Side-chain preferences of an antibody designed against the RoqA carrier domain

The target is a carrier domain of the nonribosomal peptide synthase RoqA from Penicillium rubens. The site is a largely helical surface with an adjoining loop, and the binder is an antibody Fv. Every structure and outcome described here is computed rather than measured, each effect being a difference in how predicted interfaces score.

The target sequence is: KPTTEQERFVRASFATALSLNEEAIGMDDSFFALGGDSITAMRVLTLCRRRNMAISMQEFLSKNTVTLFCKHVILIQ

The starting design is: VH: EVQLLESGGGLVQPGGSLRLSCAASGFTLSKYDMAWVRQAPGKGLEWVSLLTVFGNRGYYADSVKGRFTISRDNSKNTLFLQMNRLRVEDTAVYFCVRQLSIASLVFGLWGRGTLVTVSS VL: DIQMTQSPSTLSASVGDRVTMTCRASQTIYKNLAWYQQKPGKAPKLLIYQASTLQSGIPSRFSGSGSGTEFTLTISSLQPDDVATYYCQQVDDGFTFGLGTKVEIK

This is the structural model for those sequences.
């Protein structure tokens, strides 16, 4: 279960990019195991930048769960 | 040595079909996002289609959606572009391209291109 | 859709000159911009990605700068081998190319 605002937003971003309900997104489910690809990953990164949360595609490929994303995201201006 | 070699271009009438092939050597095609980019004579570059490694999903520019299909045959290490209901504005050199790396969607490796001419 | 505008359309300079060309995006693309070189009759070649990272094997006279909506490609000392058309490409949302800047030697 998400416990922070960042976790809630990242989970919602996964859901939006994958066209899934947020309830279907476990905090430790791999984005790519849920059916993600490089194009949907690009969408997640773009959505998160709107909230000034940045992570590189290289980092996202290995940090690909909501939990891991939030541990490694950088807050930008 | 990594290479991409396109084939299958030629002259076709409007409404016709062609299938382009892109043979990859020096790397395993199924481990990279692959794409097609075209260039009309005397014009700039236009992205046409991309096939993702994760999910094996095809993506298309609006101008070709519903008419073109990107696919691959892993046993032949070959990418394809099936082009149906061709129009005069599809006339172009078609380049097969590979992403620079698994982490980068820019086009790092290009074939030499194959010319498709759609004319009566 | 993100529009990419390149200027100038054509640029003439002498060997040894510093040459700059620009690429403007219709909305922020952060640093998600690439530059390609294309010589007549040949396929494009990747020069720069992430706005400023020089691709392996590209001469150091090429450099890129910018972020957001404004980007610049610079050739510090133009060589005859640099006669080509240069394209920018955004990879933030889709894969849109600019129309190109043709570089000639006078």

Numbering runs sequentially along each chain. Binder residues are marked heavy or light, and unmarked residues belong to the target. At the start, the second heavy-chain binding loop gathers around Asp37 and touches Phe32 and Ile39. The third heavy-chain loop reaches Met42 and Gln58, while the light chain meets Ile39, Met42 and Arg49. Each candidate is made from, and compared with, the best design so far, called the parent.

The first candidate carries heavy Tyr59→Asn/light Asn32→Asp. The tyrosine hydrogen-bonds to Asp37 and rests against it and Ile39, while light Asn32 only grazes Arg49. This candidate ranks far lower and has no reliable predicted placement on the target. Losing the aromatic ring is a plausible cause, but the two mutations cannot be separated.

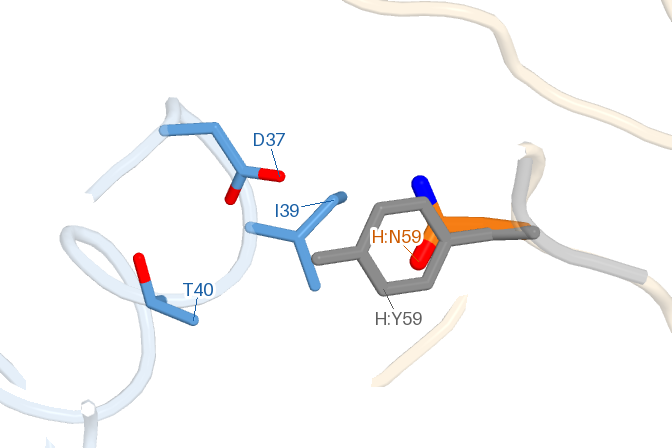
Heavy Tyr59→Asn is overlaid on the parent's pose near Asp37, Ile39 and Thr40, with the old side chain gray, the new one orange and target residues blue. Here and below, any dashes link polar atoms that lie close in one sampled model; a bond that most other predictions lack is treated as absent in the text.

Heavy Thr52→Ile/light Asp92→Glu changes a threonine that hydrogen-bonds to Asp37 and an aspartate that forms a salt bridge with Arg49. The pair is far inferior by the score, and its pose is uncertain. Isoleucine has no hydroxyl to offer Asp37, whereas glutamate preserves the charge, so chemistry points tentatively to the heavy-chain mutation.

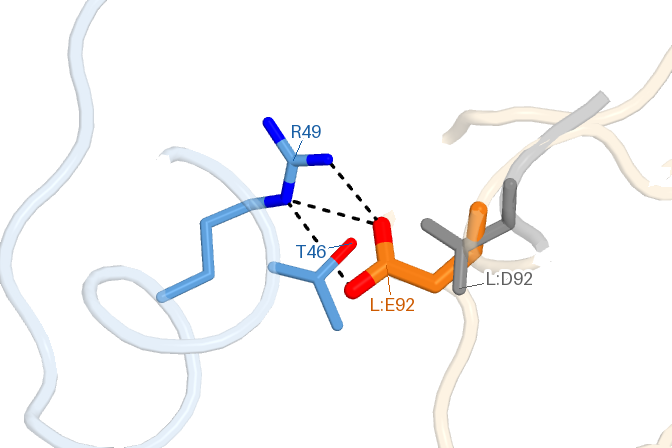
Light Asp92→Glu is shown with Thr46 and Arg49.

In heavy Phe54→Tyr/heavy Tyr59→Leu, the original phenylalanine lies against Phe32 and Asp37, and the original tyrosine spans Asp37 and Ile39. The candidate greatly underperforms in silico, leaving no dependable structure. Either the hydroxyl added beside Phe32 or the one withdrawn from Asp37 could be responsible.

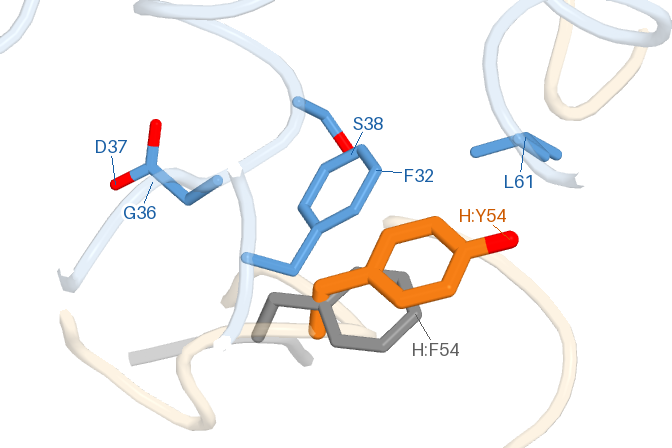
Heavy Phe54→Tyr is shown among Phe32, Asp37 and Leu61.

Light Asp92→Glu is next made alone, lengthening the acidic partner of Arg49 by one methylene. It ranks higher and becomes the parent. The glutamate keeps the salt bridge and now lies against Thr46, forming hydrogen bonds to it that include a backbone interaction. The extra reach probably lets one side chain serve both target residues. The result also implicates heavy Thr52→Ile in the poor showing of the earlier pair.

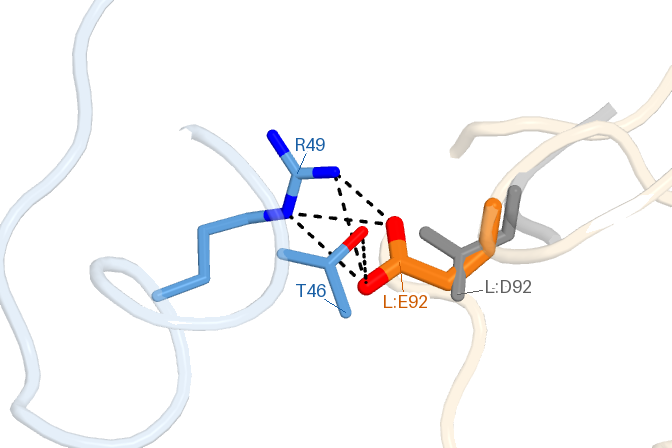
Light Asp92→Glu appears beside Thr46 and Arg49.

Heavy Tyr59→Pro replaces the side chain that bonds to Asp37 and covers Ile39. By the score it is far inferior, and the complex cannot be modelled with confidence. Proline lacks both the reach and the hydroxyl of tyrosine, and its constrained backbone may also disturb the local fold.

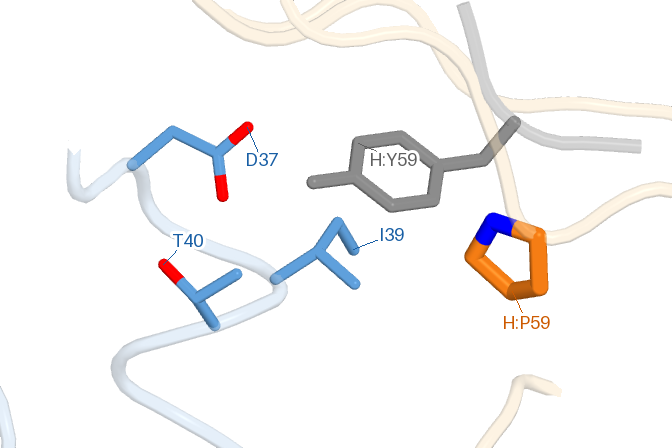
Heavy Tyr59→Pro is overlaid on the parent's pose near Asp37, Ile39 and Thr40.

The next candidate is heavy Asp33→Ala/light Tyr30→Val. In the parent, the aspartate hydrogen-bonds to Ser38, while the tyrosine bonds to the backbone of Arg49 and leans on Arg49 and Ile76. The combination ranks far lower, without a trustworthy pose. Neither small nonpolar side chain can make those hydrogen bonds, although the cost of each loss is unknown.

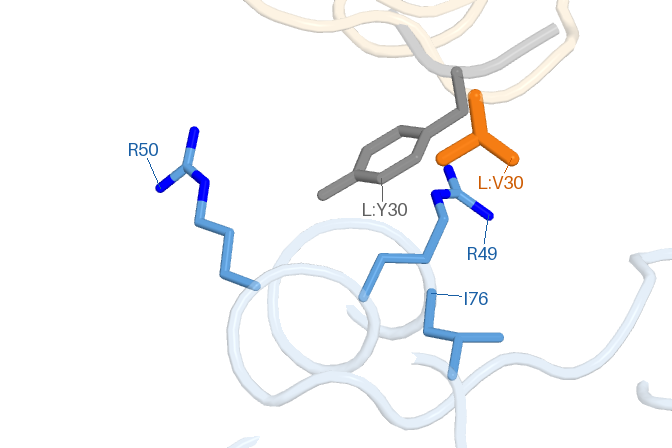
Light Tyr30→Val is overlaid on the parent's pose near Arg49, Arg50 and Ile76.

Heavy Thr52→Ser/light Tyr30→Met alters a hydrogen-bond partner of Asp37 together with the ring lying on Arg49 and Ile76. It underperforms by a wide margin in silico, and its placement is unresolved. Serine keeps a hydroxyl, so the cause may be the missing threonine methyl, the missing tyrosine, or both.

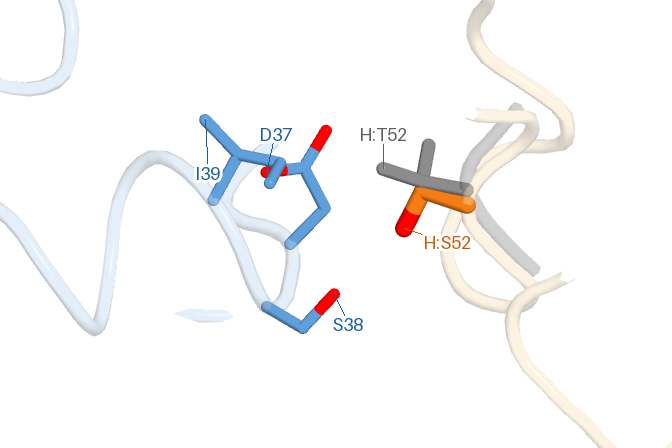
Heavy Thr52→Ser is shown with Asp37, Ser38 and Ile39.

Heavy Tyr59→Val/light Gly94→Ala exchanges the tyrosine at Asp37 and Ile39 and a glycine that just brushes Met42. The result is far inferior by the score, with no reliable geometry to inspect. Valine is short and cannot bond to Asp37 through its side chain, which may explain the drop, but the alanine could also contribute.

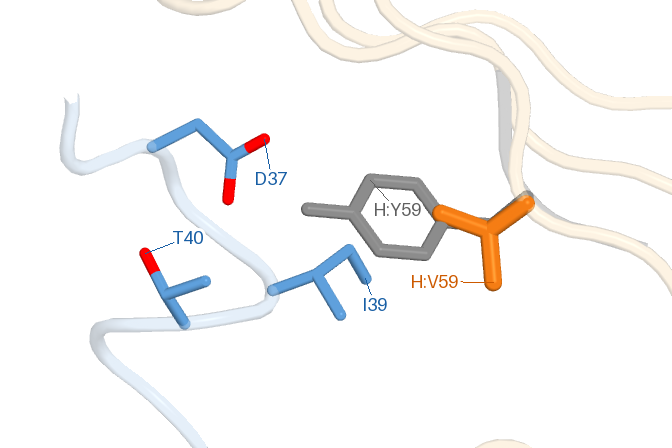
Heavy Tyr59→Val is overlaid on the parent's pose beside Asp37, Ile39 and Thr40.

In heavy Arg57→Trp/light Phe95→Leu, the parent's arginine forms a salt bridge with Asp37 and bonds to the backbone of Gly35, and its phenylalanine covers Ile39 and Met42. This candidate ranks much lower. The tryptophan only skims Gly35 and Asp37, and the leucine makes no persistent contact. Both polar and hydrophobic support appear to be lost with little in return.

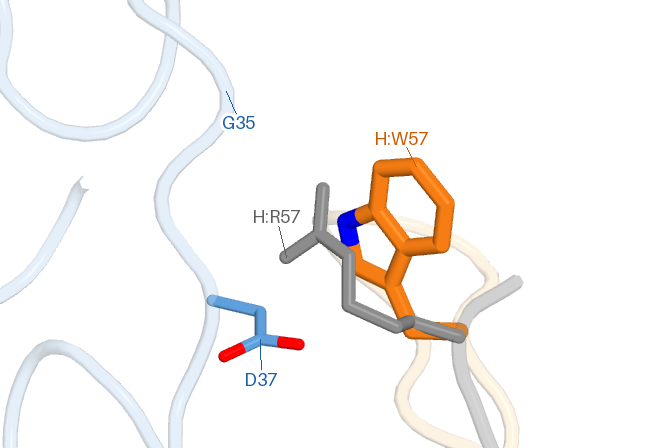
Heavy Arg57→Trp is shown with Gly35 and Asp37.

Light Asp93→Trp puts a large ring in place of a residue in only marginal contact with Met42, Arg43 and Arg50. It ranks about level with the parent and is not kept. The tryptophan settles against Arg43 and Thr46, but these added contacts bring no clear gain, for reasons the structure does not reveal.

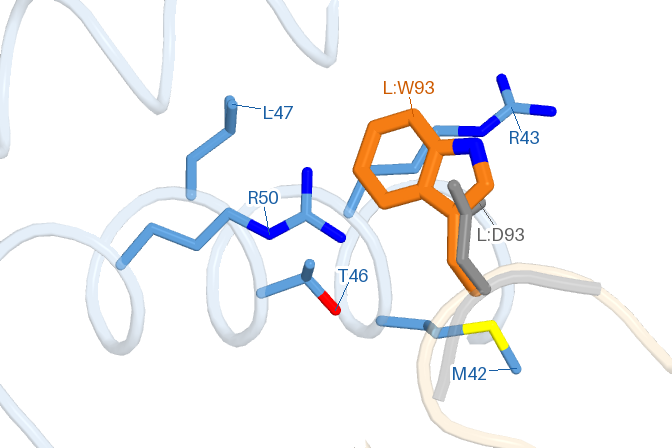
Light Asp93→Trp is shown among Met42, Arg43, Thr46 and Arg50.

Heavy Phe54→Leu/heavy Tyr59→Arg replaces the rings that flank Asp37 and touch Phe32 and Ile39, respectively. In silico the pair underperforms severely, and no credible pose emerges. Arginine might be expected to suit an aspartate, but any attraction seems insufficient to offset the removal of both rings.

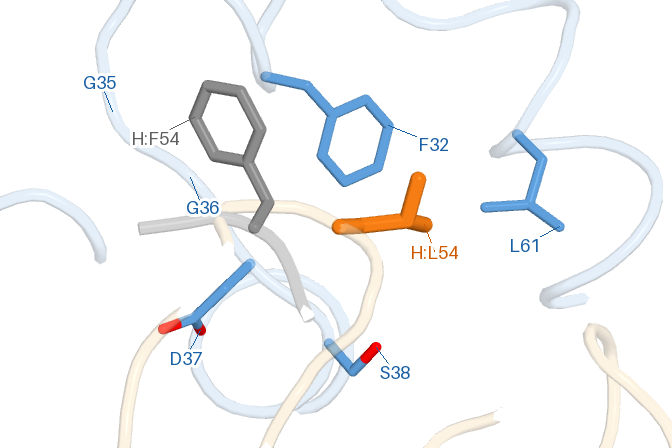
Heavy Phe54→Leu is shown near Phe32, Asp37 and Leu61.

Heavy Thr52→Lys/heavy Arg57→Leu changes the threonine bonded to Asp37 and the arginine that engages Asp37 and Gly35. It ranks far lower, with an ill-defined position on the target. Moving the positive charge along the loop does not appear to reproduce the original arrangement, perhaps because lysine is too long for the threonine's place.

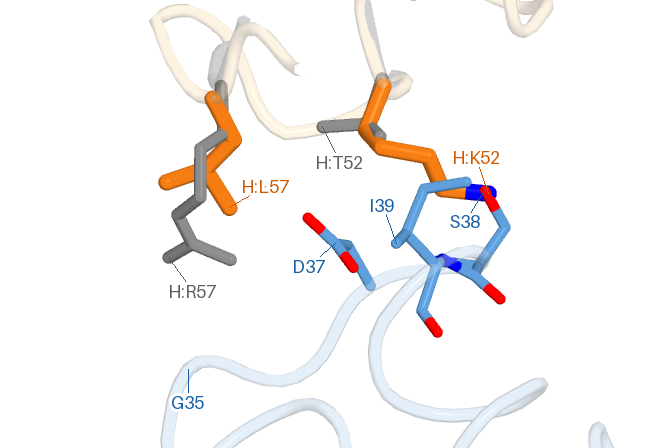
Heavy Thr52→Lys/heavy Arg57→Leu is overlaid on the parent's pose near Gly35, Asp37 and Ile39.

Light Tyr30→Arg substitutes the ring that rests on Arg49 and Ile76 and bonds to the Arg49 backbone. The candidate is far inferior by the score. The new arginine still touches Arg49, bringing like charges together, while light Glu92 loses its salt bridge and light Phe95 leaves Met42. Repulsion probably unsettles this side of the interface.

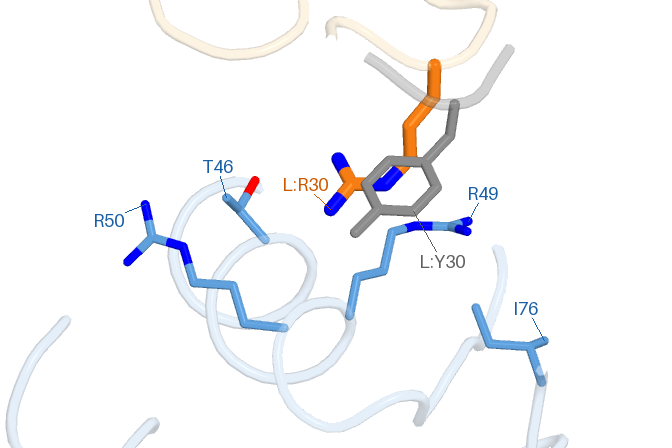
Light Tyr30→Arg is shown with Thr46, Arg49, Arg50 and Ile76.

Heavy Phe54→Met/light Gly94→Leu alters the ring against Phe32 and Asp37 and the glycine at the edge of Met42. This pair outperforms the parent in silico and is carried forward. Methionine preserves the contacts of the ring, and leucine reaches Ile39. Added hydrophobic cover for Ile39 is an attractive explanation, although neither mutation is tested alone.

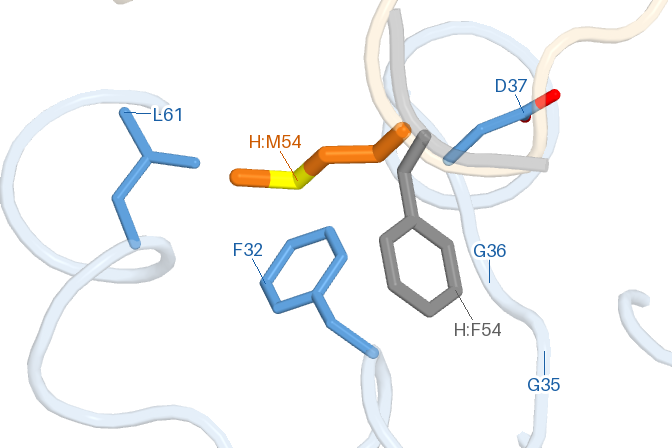
Heavy Phe54→Met is shown among Phe32, Asp37 and Leu61.

In heavy Gly55→Ser/light Tyr30→Asp, the glycine scarcely meets Gly36 and Asp37, and the tyrosine lies on Arg49 and Ile76. The candidate is superior by the score and becomes the parent. The serine touches and hydrogen-bonds to Asp37, and the aspartate forms a salt bridge with Arg49. Nearby, light Asn32 takes over from light Phe95 at Met42, and light Glu92 loses its backbone hydrogen bond with Thr46. Each new side chain complements a target charge, so either or both may account for the gain.

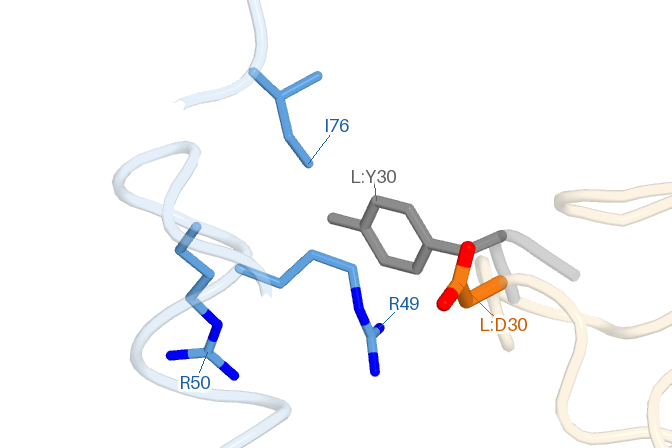
Light Tyr30→Asp is shown with Arg49, Arg50 and Ile76.

Heavy Leu105→Met/light Asp30→Arg changes a leucine seated on Ser38, Ile39 and Met42, along with the aspartate paired with Arg49. It ranks lower. Methionine retains Ser38 and Met42 but not Ile39, and arginine replaces the salt bridge with like charges at close range. Contacts shift elsewhere too, with heavy Ile102 reaching Leu61 and light Glu92 no longer resting on Thr46. Repulsion would agree with the earlier arginine at this position, though the methionine may share the cost.

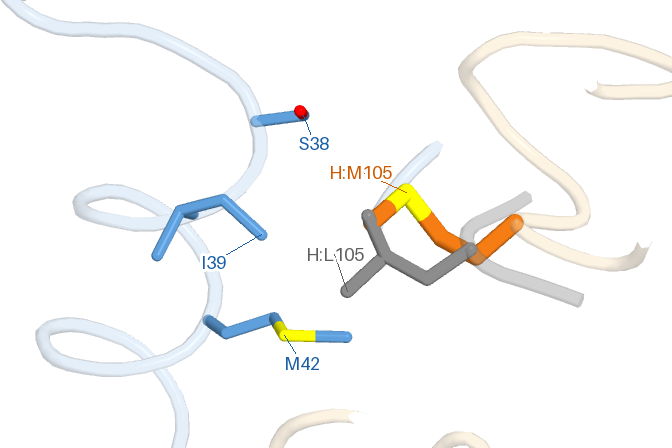
Heavy Leu105→Met is shown with Ser38, Ile39 and Met42.

Next comes heavy Met54→Trp/light Glu92→Gln. The methionine now touches Phe32, Asp37 and Leu61, and the glutamate links Thr46 and Arg49. The candidate underperforms in silico. Tryptophan keeps the same neighbours, and heavy Arg57 regains a salt bridge to Asp37 that this parent lacks, but glutamine only grazes Met42 and Thr46. Removing the negative charge beside Arg49 is the likelier cause, although the bulk of tryptophan cannot be excluded.

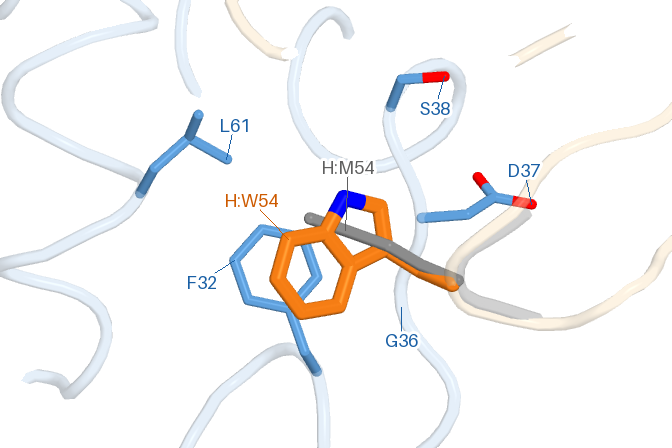
Heavy Met54→Trp is shown near Phe32, Asp37 and Leu61.

Heavy Tyr59→His places a smaller polar ring where tyrosine bonds to Asp37 and lies against it and Ile39. It is inferior by the score. Histidine keeps the hydrogen bond and the Ile39 contact but no longer packs against Asp37, and among several other shifts, light Leu94 leaves Ile39. The hydrogen bond alone seems insufficient, and the size of the tyrosine probably matters as well.

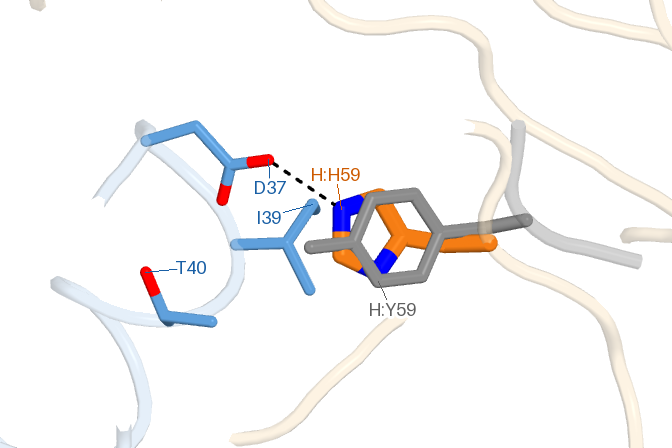
Heavy Tyr59→His is shown with Asp37, Ile39 and Thr40.

The best design overall carries heavy Phe54→Met/heavy Gly55→Ser/light Tyr30→Asp/light Asp92→Glu/light Gly94→Leu. It ranks far higher than the starting design, and its interface is predicted with confidence.

Its sequence is: VH: EVQLLESGGGLVQPGGSLRLSCAASGFTLSKYDMAWVRQAPGKGLEWVSLLTVMSNRGYYADSVKGRFTISRDNSKNTLFLQMNRLRVEDTAVYFCVRQLSIASLVFGLWGRGTLVTVSS VL: DIQMTQSPSTLSASVGDRVTMTCRASQTIDKNLAWYQQKPGKAPKLLIYQASTLQSGIPSRFSGSGSGTEFTLTISSLQPDDVATYYCQQVEDLFTFGLGTKVEIK

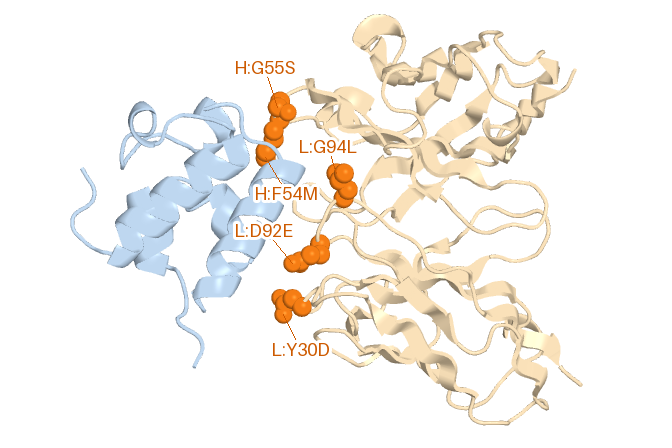
The final complex is shown with the target pale blue, the binder pale orange and the side chains that differ from the start as orange spheres.

The predictions favor a binder that complements two target charges and covers the hydrophobic surface between them. Around Asp37 they favor hydroxyl donors at heavy Thr52, heavy Ser55 and heavy Tyr59. Every candidate that replaces the threonine or the tyrosine ranks lower, although only the tyrosine is ever changed alone. At Arg49 they favor acidic partners, namely light Asp30 and a light Glu92 long enough to engage Thr46 as well.

The preferred nonpolar contacts come from heavy Leu50, heavy Leu105, light Leu94 and light Phe95 around Ile39, and from heavy Met54 against Phe32 and Leu61. Heavy Asp33, which bonds to Ser38, and heavy Arg57 also seem worth retaining, on the evidence of paired mutations only. The predictions disfavor a positive charge at light position 30 beside Arg49, the removal of hydrogen-bond donors around Asp37, and thinner cover over Ile39, and they offer no clear reward for added bulk at light position 93.